Engineer: How does a small protein cover a long, greasy stretch of helices while accommodating the charges along its edges? That is the problem posed by this bacterial bAvd-like domain-containing protein.

The target sequence is: MALYYELQVFKDVYTLVQKVFLYTQNFPREYKYTLGQDMKRDAIQLVRSIYRANKAKDKVVYLETFLDDFELLKFEMKTKTV

The starting 64-residue minibinder is: DYKENMKKLKEAYKAAKEAHKKGDKEAQTIGFNIVIIAALRIIIILIKLLANGDYEELFKLLNQ

A model of the two together, with the target as the first chain:
Amino acid sequence: MALYYELQVFKDVYTLVQKVFLYTQNFPREYKYTLGQDMKRDAIQLVRSIYRANKAKDKVVYLETFLDDFELLKFEMKTKTV
Amino acid sequence: DYKENMKKLKEAYKAAKEAHKKGDKEAQTIGFNIVIIAALRIIIILIKLLANGDYEELFKLLNQ
């Protein structure tokens, strides 16, 4: 059902934004203004791609853009593990 | 869990692409939303690990 999944997307978008901003605020200075800023920017872009896709008739095109943004955010977090 | 959401993401992505080929807009929308939900939950899991300093677990999940 589309309405059920839309409510879940909204809930998860809210949680994502909350967690990204909270956790980046507490980053050590070493990362706060580099990785932290990149993660905030790219999380906002991820959210924007969701809103654009929700307005679109053909969602598959925007799904690929969303997945690119998703992979970028994962890659940014991976840089901390090296 | 991370693995379960990765599986859901891959299956929903494939289903959305198949629905697009068929012109089934309702199925396309459902698959699209499931991909987004799974992806967001994956990111939330990873952010929690990063914030907790669990870099070994984070590395493990990101390199599966």

Analyst: The binder lays helix 2 along that stretch, flanked by helices 1 and 3. All structures and binding effects here are predictions, so experiments might show something different.

Engineer: What does V35F/I43N/I44L do?

Analyst: Predicted binding is weaker. In helix 2, Phe35 reaches more target residues and Leu44 keeps its predecessor's partners. Asn43, however, puts an amide against the target's Leu16, Phe70 and Leu73, where burying a polar group is probably costly.

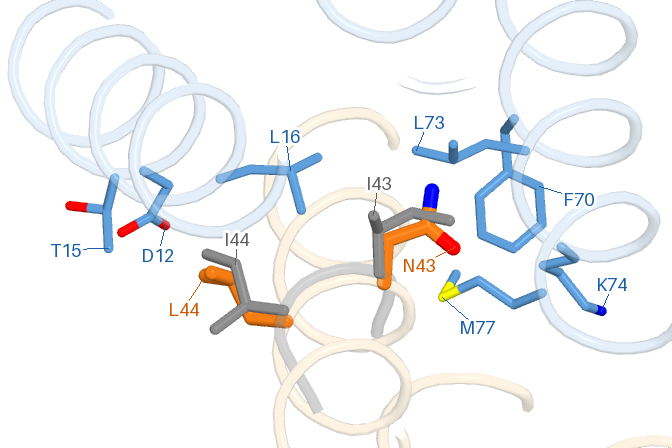
I43N/I44L near target Leu16, Phe70 and Leu73, with old side chains gray, new ones orange and target residues blue. These views use one predicted model apiece and draw its polar contacts as dashes; the discussion ignores those that don't recur across predictions.

Engineer: And Y13L/H20A/I30V/F59K?

Analyst: Predicted affinity is about the same. In helix 1, Leu13 retains the tyrosine's contacts with target Leu63 and Leu67, while Ala20 gives up a hydrogen bond to target Asp58, suggesting that bond is dispensable.

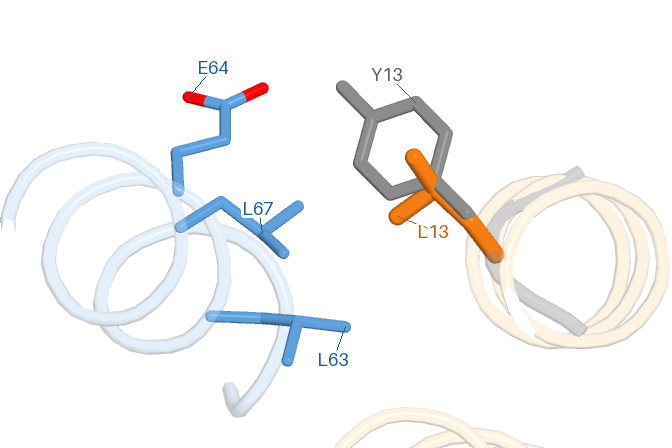
Y13L beside target Leu63, Glu64 and Leu67.

Engineer: What about Y13L/L46N/I47L/N63K?

Analyst: It is predicted to bind about as well as the start. Leu47 still meets target Val20, Tyr23 and Met77. Asn46 loses target Lys74 and Lys63 loses the hydrogen bond to target Lys78, perhaps offset by new packing elsewhere.

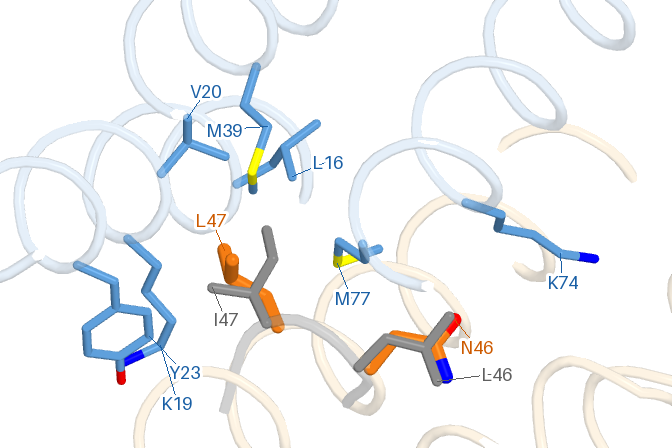
I47L/L46N with target Val20, Tyr23, Lys74 and Met77.

Engineer: How does A16T/I43V/L58F/F59L fare?

Analyst: Little change in affinity is expected. Val43 keeps isoleucine's nonpolar partners, so a smaller hydrocarbon seems acceptable there. In helix 3, Phe58 adds contact with target Met77 and Lys78, without evident net benefit.

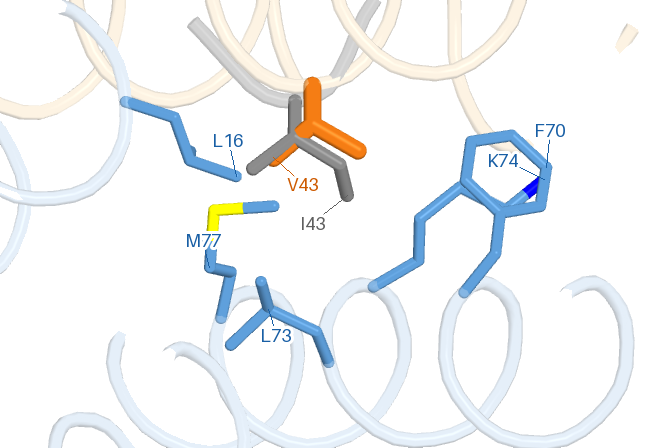
I43V among target Leu16, Phe70 and Leu73.

Engineer: And L9A/L50M/L62M?

Analyst: These swaps are computed to be unfavorable. Both methionines retain the leucines' partners, but Ala9 no longer reaches target Leu67 and Phe70. Losing that hydrophobic cover from helix 1 is a plausible cause.

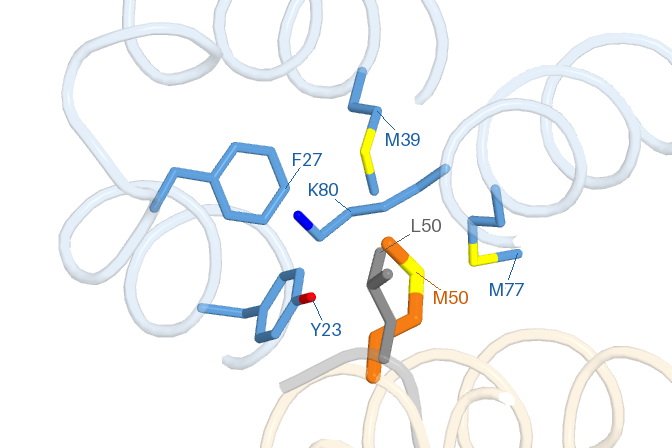
L50M near target Tyr23, Phe27, Met39 and Met77.

Engineer: What happens with N33L/R41L/L58G/F59N?

Analyst: Predicted affinity is lower. Leu41 cannot make arginine's salt bridge to target Asp12, Gly58 loses target Thr81, and Leu33 trades target Val9 for the charged Glu6. Binder Leu50 also loses packing, so several things may contribute.

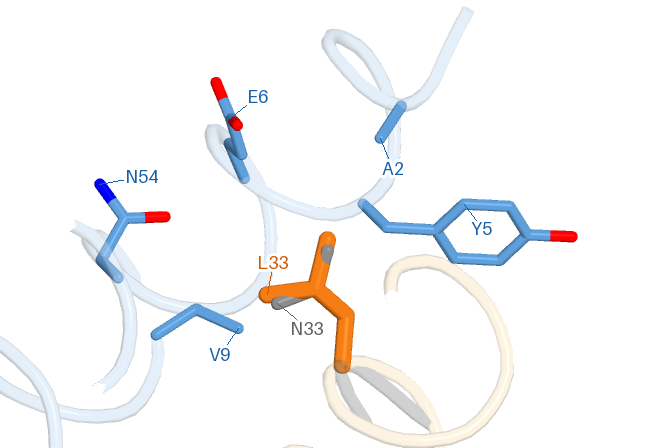
N33L beside target Tyr5, Glu6 and Val9.

Engineer: And I36V/I44E/L46D?

Analyst: Predicted binding is essentially unchanged. Val36 still touches target Val9, Ile50 and Phe66. Glu44 leaves target Thr15 and Leu16 for Lys19, while Asp46 keeps only target Met77. Nearby lysines may make these acids tolerable.

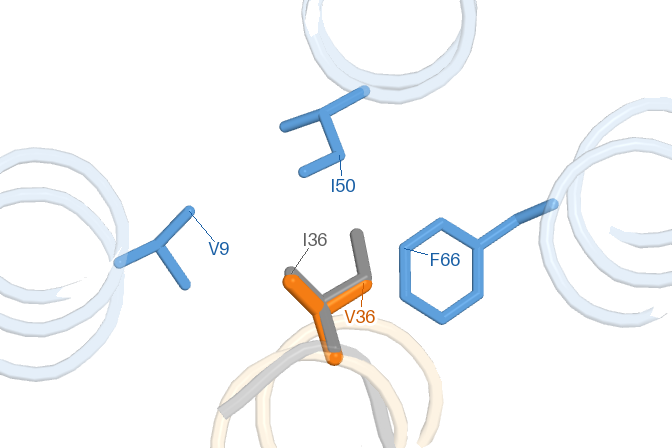
I36V with target Val9, Ile50 and Phe66.

Engineer: What of Y2Q/A16V/A39M/I47V?

Analyst: It is predicted to bind far worse. Val47 keeps its partners, and positions 2 and 16 had only marginal contacts. Met39 puts a long chain where alanine sat against target Phe66 and Phe70, also reaching Leu67. Crowding is possible, though the contacts don't establish it.

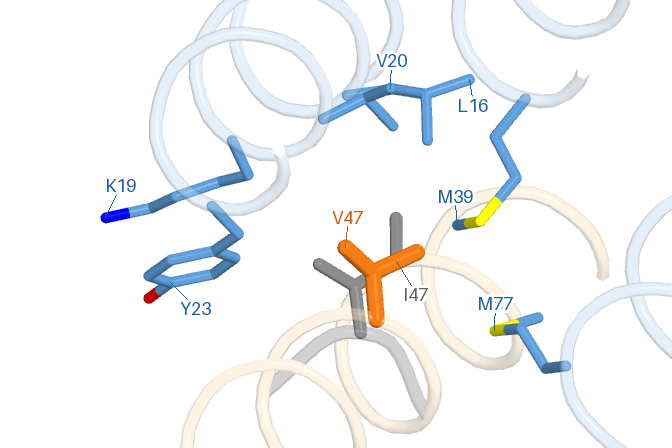
I47V near target Val20, Tyr23 and Met77.

Engineer: And H20G/I30V/F32L?

Analyst: This variant is expected to reduce affinity. Val30 and Leu32 keep their partners, but Gly20 loses target Asp58 and Val60, and binder Gln28 loses its hydrogen bonds to the backbone of target Lys59 and Val60. Glycine's flexibility may loosen this corner.

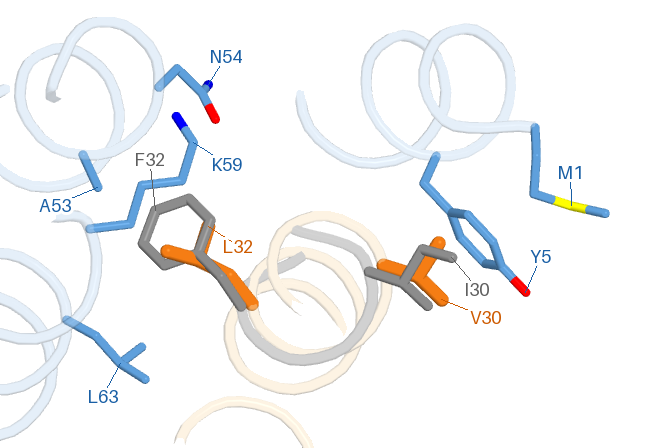
F32L/I30V with target Tyr5, Ala53, Lys59 and Leu63.

Engineer: How about I43L/I47V/A51G?

Analyst: Predicted binding is stronger, so this replaces the start as the current lead. Leu43 keeps target Leu16, Phe70 and Leu73. Val47 trades target Tyr23 for Lys19, and Gly51 now only grazes that tyrosine. Leucine's shape or the reduced bulk nearby may help helix 2 settle, but their effects can't be separated.

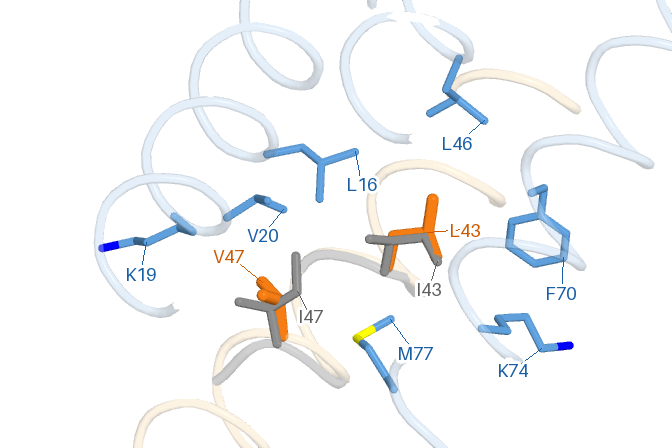
I43L/I47V among target Leu16, Lys19, Val20, Phe70 and Met77.

Engineer: On that lead, what does R41L/L43V/L46N do?

Analyst: Predicted affinity is far lower, and the complex is too uncertain to read contacts from. The swaps remove the arginine that paired with target Asp12 and trim hydrocarbon facing target Phe70 and Met77. Val43 and Asn46 appeared in neutral variants, which casts suspicion on R41L or the combination.

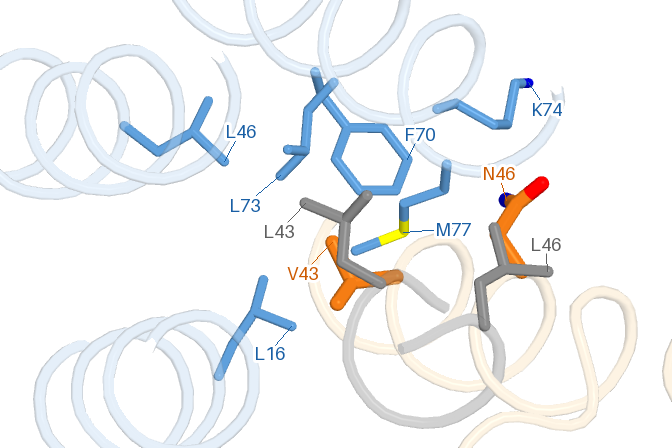
L43V/L46N near target Leu16, Phe70, Lys74 and Met77.

Engineer: And Q28E/L40F/G51A?

Analyst: That is computed to be strongly unfavorable. Glu28 keeps the backbone hydrogen bonds, and Ala51 restores its original contact. Phe40 reaches beyond leucine's partners to target Leu16, Leu46 and Phe66, while binder Ile37 loses target Tyr5 and Gln8. The ring may wedge the helices apart.

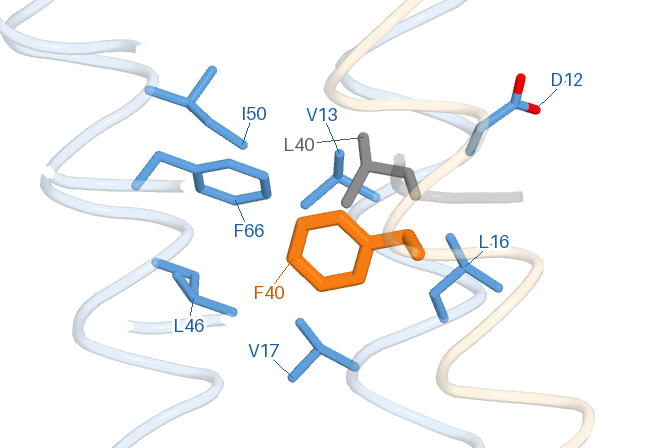
L40F among target Val13, Leu16, Leu46, Ile50 and Phe66.

Engineer: What about T29V/L50Y/F59Y?

Analyst: It is predicted to bind worse. Val29 stays on target Lys59, while Tyr59 nearly loses target Thr81. Tyr50 keeps leucine's partners, including target Phe27, Met39 and Met77, but its bulk and hydroxyl may suit that oily patch poorly.

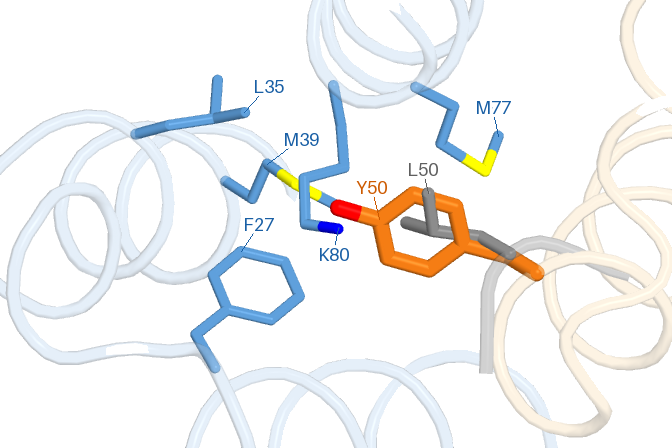
L50Y beside target Phe27, Met39, Met77 and Lys80.

Engineer: And H20S/F32V/L46A?

Analyst: Computed affinity holds roughly steady. Ser20 drops the hydrogen bond to target Asp58, Val32 gives up target Ala53 and Asn54, and Ala46 keeps only target Met77. These positions apparently don't need large side chains.

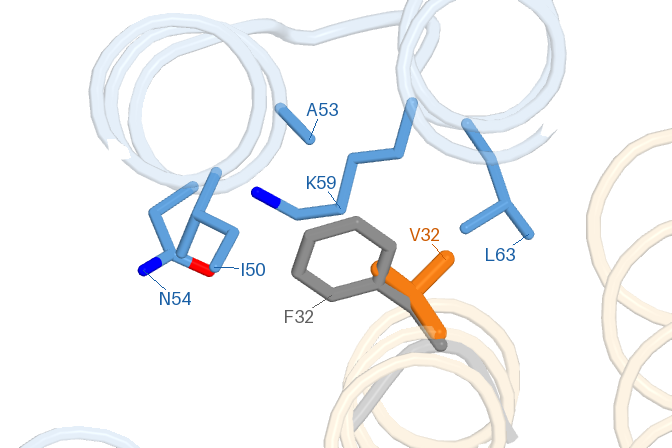
F32V near target Ala53, Asn54, Lys59 and Leu63.

Engineer: How does L40Y/I44F/L50A/Y55V do?

Analyst: Predicted binding is much weaker. Phe44 and Ala50 lose steady contact, and Val55 loses a hydrogen bond to target Lys80. Tyr40 reaches target Leu16, while binder Arg41 loses its salt bridge. Crowding at 40 and lost packing could both matter.

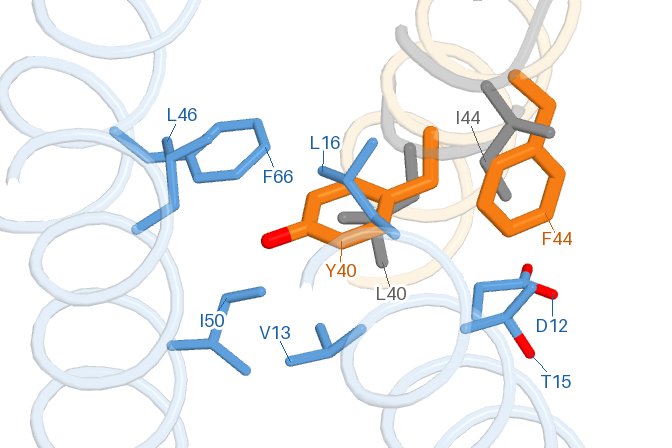
L40Y/I44F with target Asp12, Val13, Thr15, Leu16 and Ile50.

Engineer: And K25L/L43Y/F59V/L62K?

Analyst: These swaps are expected to reduce affinity sharply. Leu25 stays marginal, Val59 leaves target Thr81, and Lys62 adds target Phe75. Tyr43 exchanges target Phe70 for Leu46 and Met77, while binder Val47 loses Met77. A large ring with a polar tip probably fits this nonpolar pocket badly.

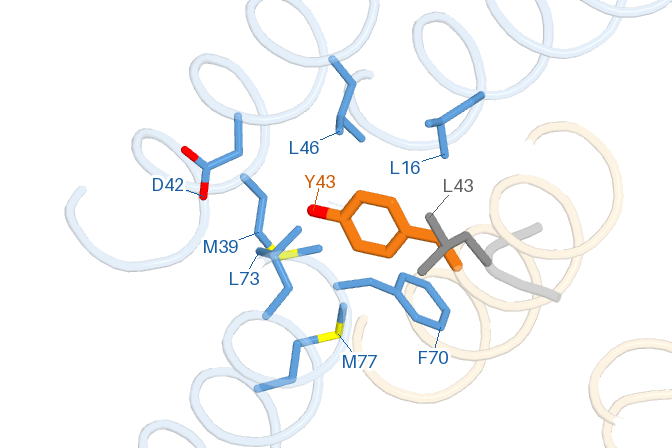
L43Y among target Leu16, Leu46, Phe70, Leu73 and Met77.

Engineer: What does Q28E/F32V/K48D do?

Analyst: Predicted affinity is higher, making this the current lead. Lys48 only brushed target Lys19 and Tyr23, whereas Asp48 forms a salt bridge with the first and a hydrogen bond with the second. That charge reversal is a likely contributor, though it isn't isolated. Glu28 keeps its backbone bonds despite the like charge of target Asp58 nearby, and Val32 retains target Leu63.

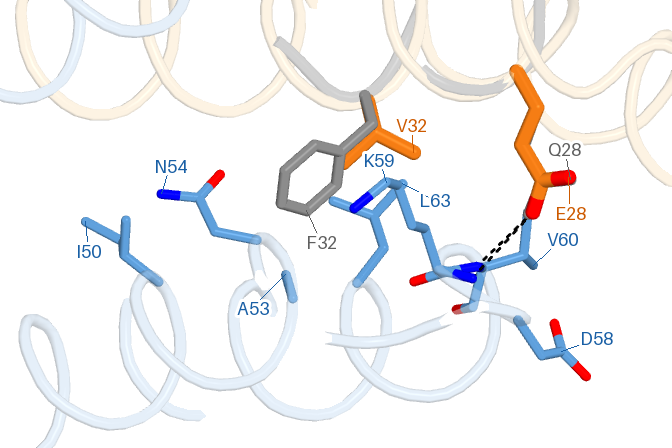
Q28E/F32V near target Asp58, Lys59, Val60 and Leu63.

Engineer: And D1S/N33Q/V35A/F59Q on top of that?

Analyst: It is predicted to bind better and becomes the current lead. Ser1 makes no steady contact, while Gln33, Ala35 and Gln59 keep target Tyr5, Leu63 and Thr81, respectively. Binder Leu9 gains target Leu67, and Leu40 shifts from target Ile50 to Phe66, but the contacts don't clearly explain the gain.

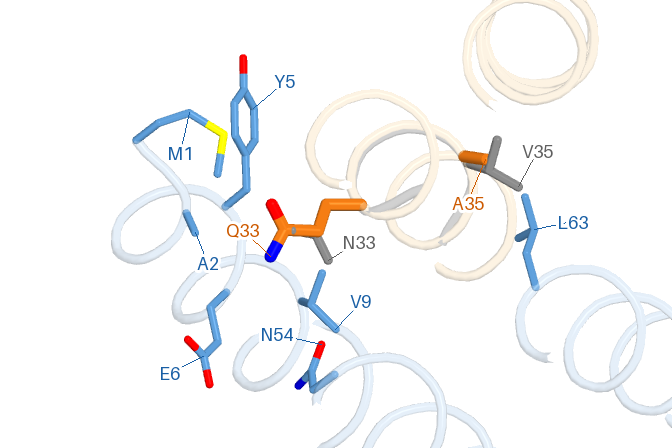
N33Q/V35A beside target Tyr5, Val9 and Leu63.

Engineer: What about Y13I/A39I/L58T/N63W?

Analyst: Predicted binding is weaker. Ile13 and Trp63 lose hydrogen bonds to target Glu64 and Lys78, respectively, while Thr58 keeps target Thr81. Ile39 adds bulk against target Phe66, Leu67 and Phe70, and binder Leu9 loses Phe70, again suggesting little room at 39.

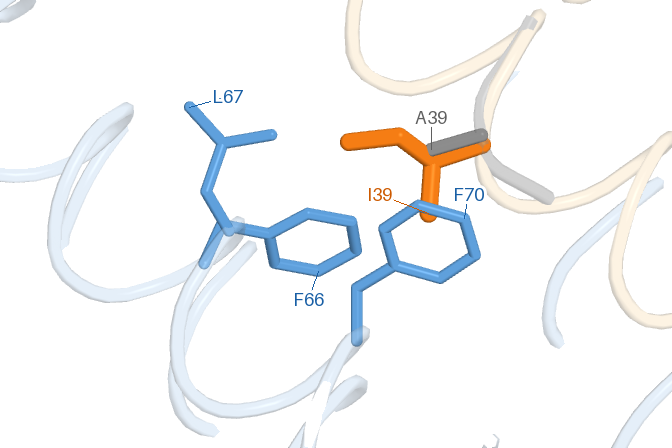
A39I against target Phe66, Leu67 and Phe70.

Engineer: Which design is best overall?

Analyst: The one carrying I43L/I47V/A51G, Q28E/F32V/K48D and D1S/N33Q/V35A/F59Q. It is predicted to bind far better than the start, with a confidently modelled interface.

Its sequence is: SYKENMKKLKEAYKAAKEAHKKGDKEAETIGVQIAIIAALRILIILVDLLGNGDYEELQKLLNQ

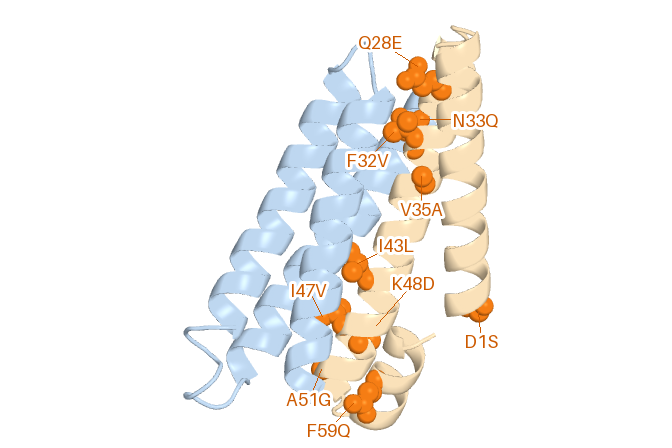
The whole final complex, with the target pale blue, the binder pale orange and side chains that differ from the start as orange spheres.

Engineer: So what does this target want from a binder?

Analyst: The predictions favor an aliphatic face on helix 2, with Ile36, Leu40, Leu43, Val47 and Leu50 covering the target from Val9 and Phe66 to Phe27 and Met77. They favor a small Ala39 against the target's phenylalanines, supported by Leu9 from helix 1. At the edges, they favor complementary polar groups: Arg41 for target Asp12, Asp48 for target Lys19 and Tyr23, and glutamine or glutamate at 28 for the target backbone at Lys59 and Val60. Binder positions 32 and 46 appear more forgiving.

Because the swaps come in groups, each preference is an inference. With that caution, the predictions argue against aromatic rings at 40, 43 and 50, an amide at 43, extra bulk at 39, shrinking Leu9 or Leu50 to alanine, and removing the charge at 41.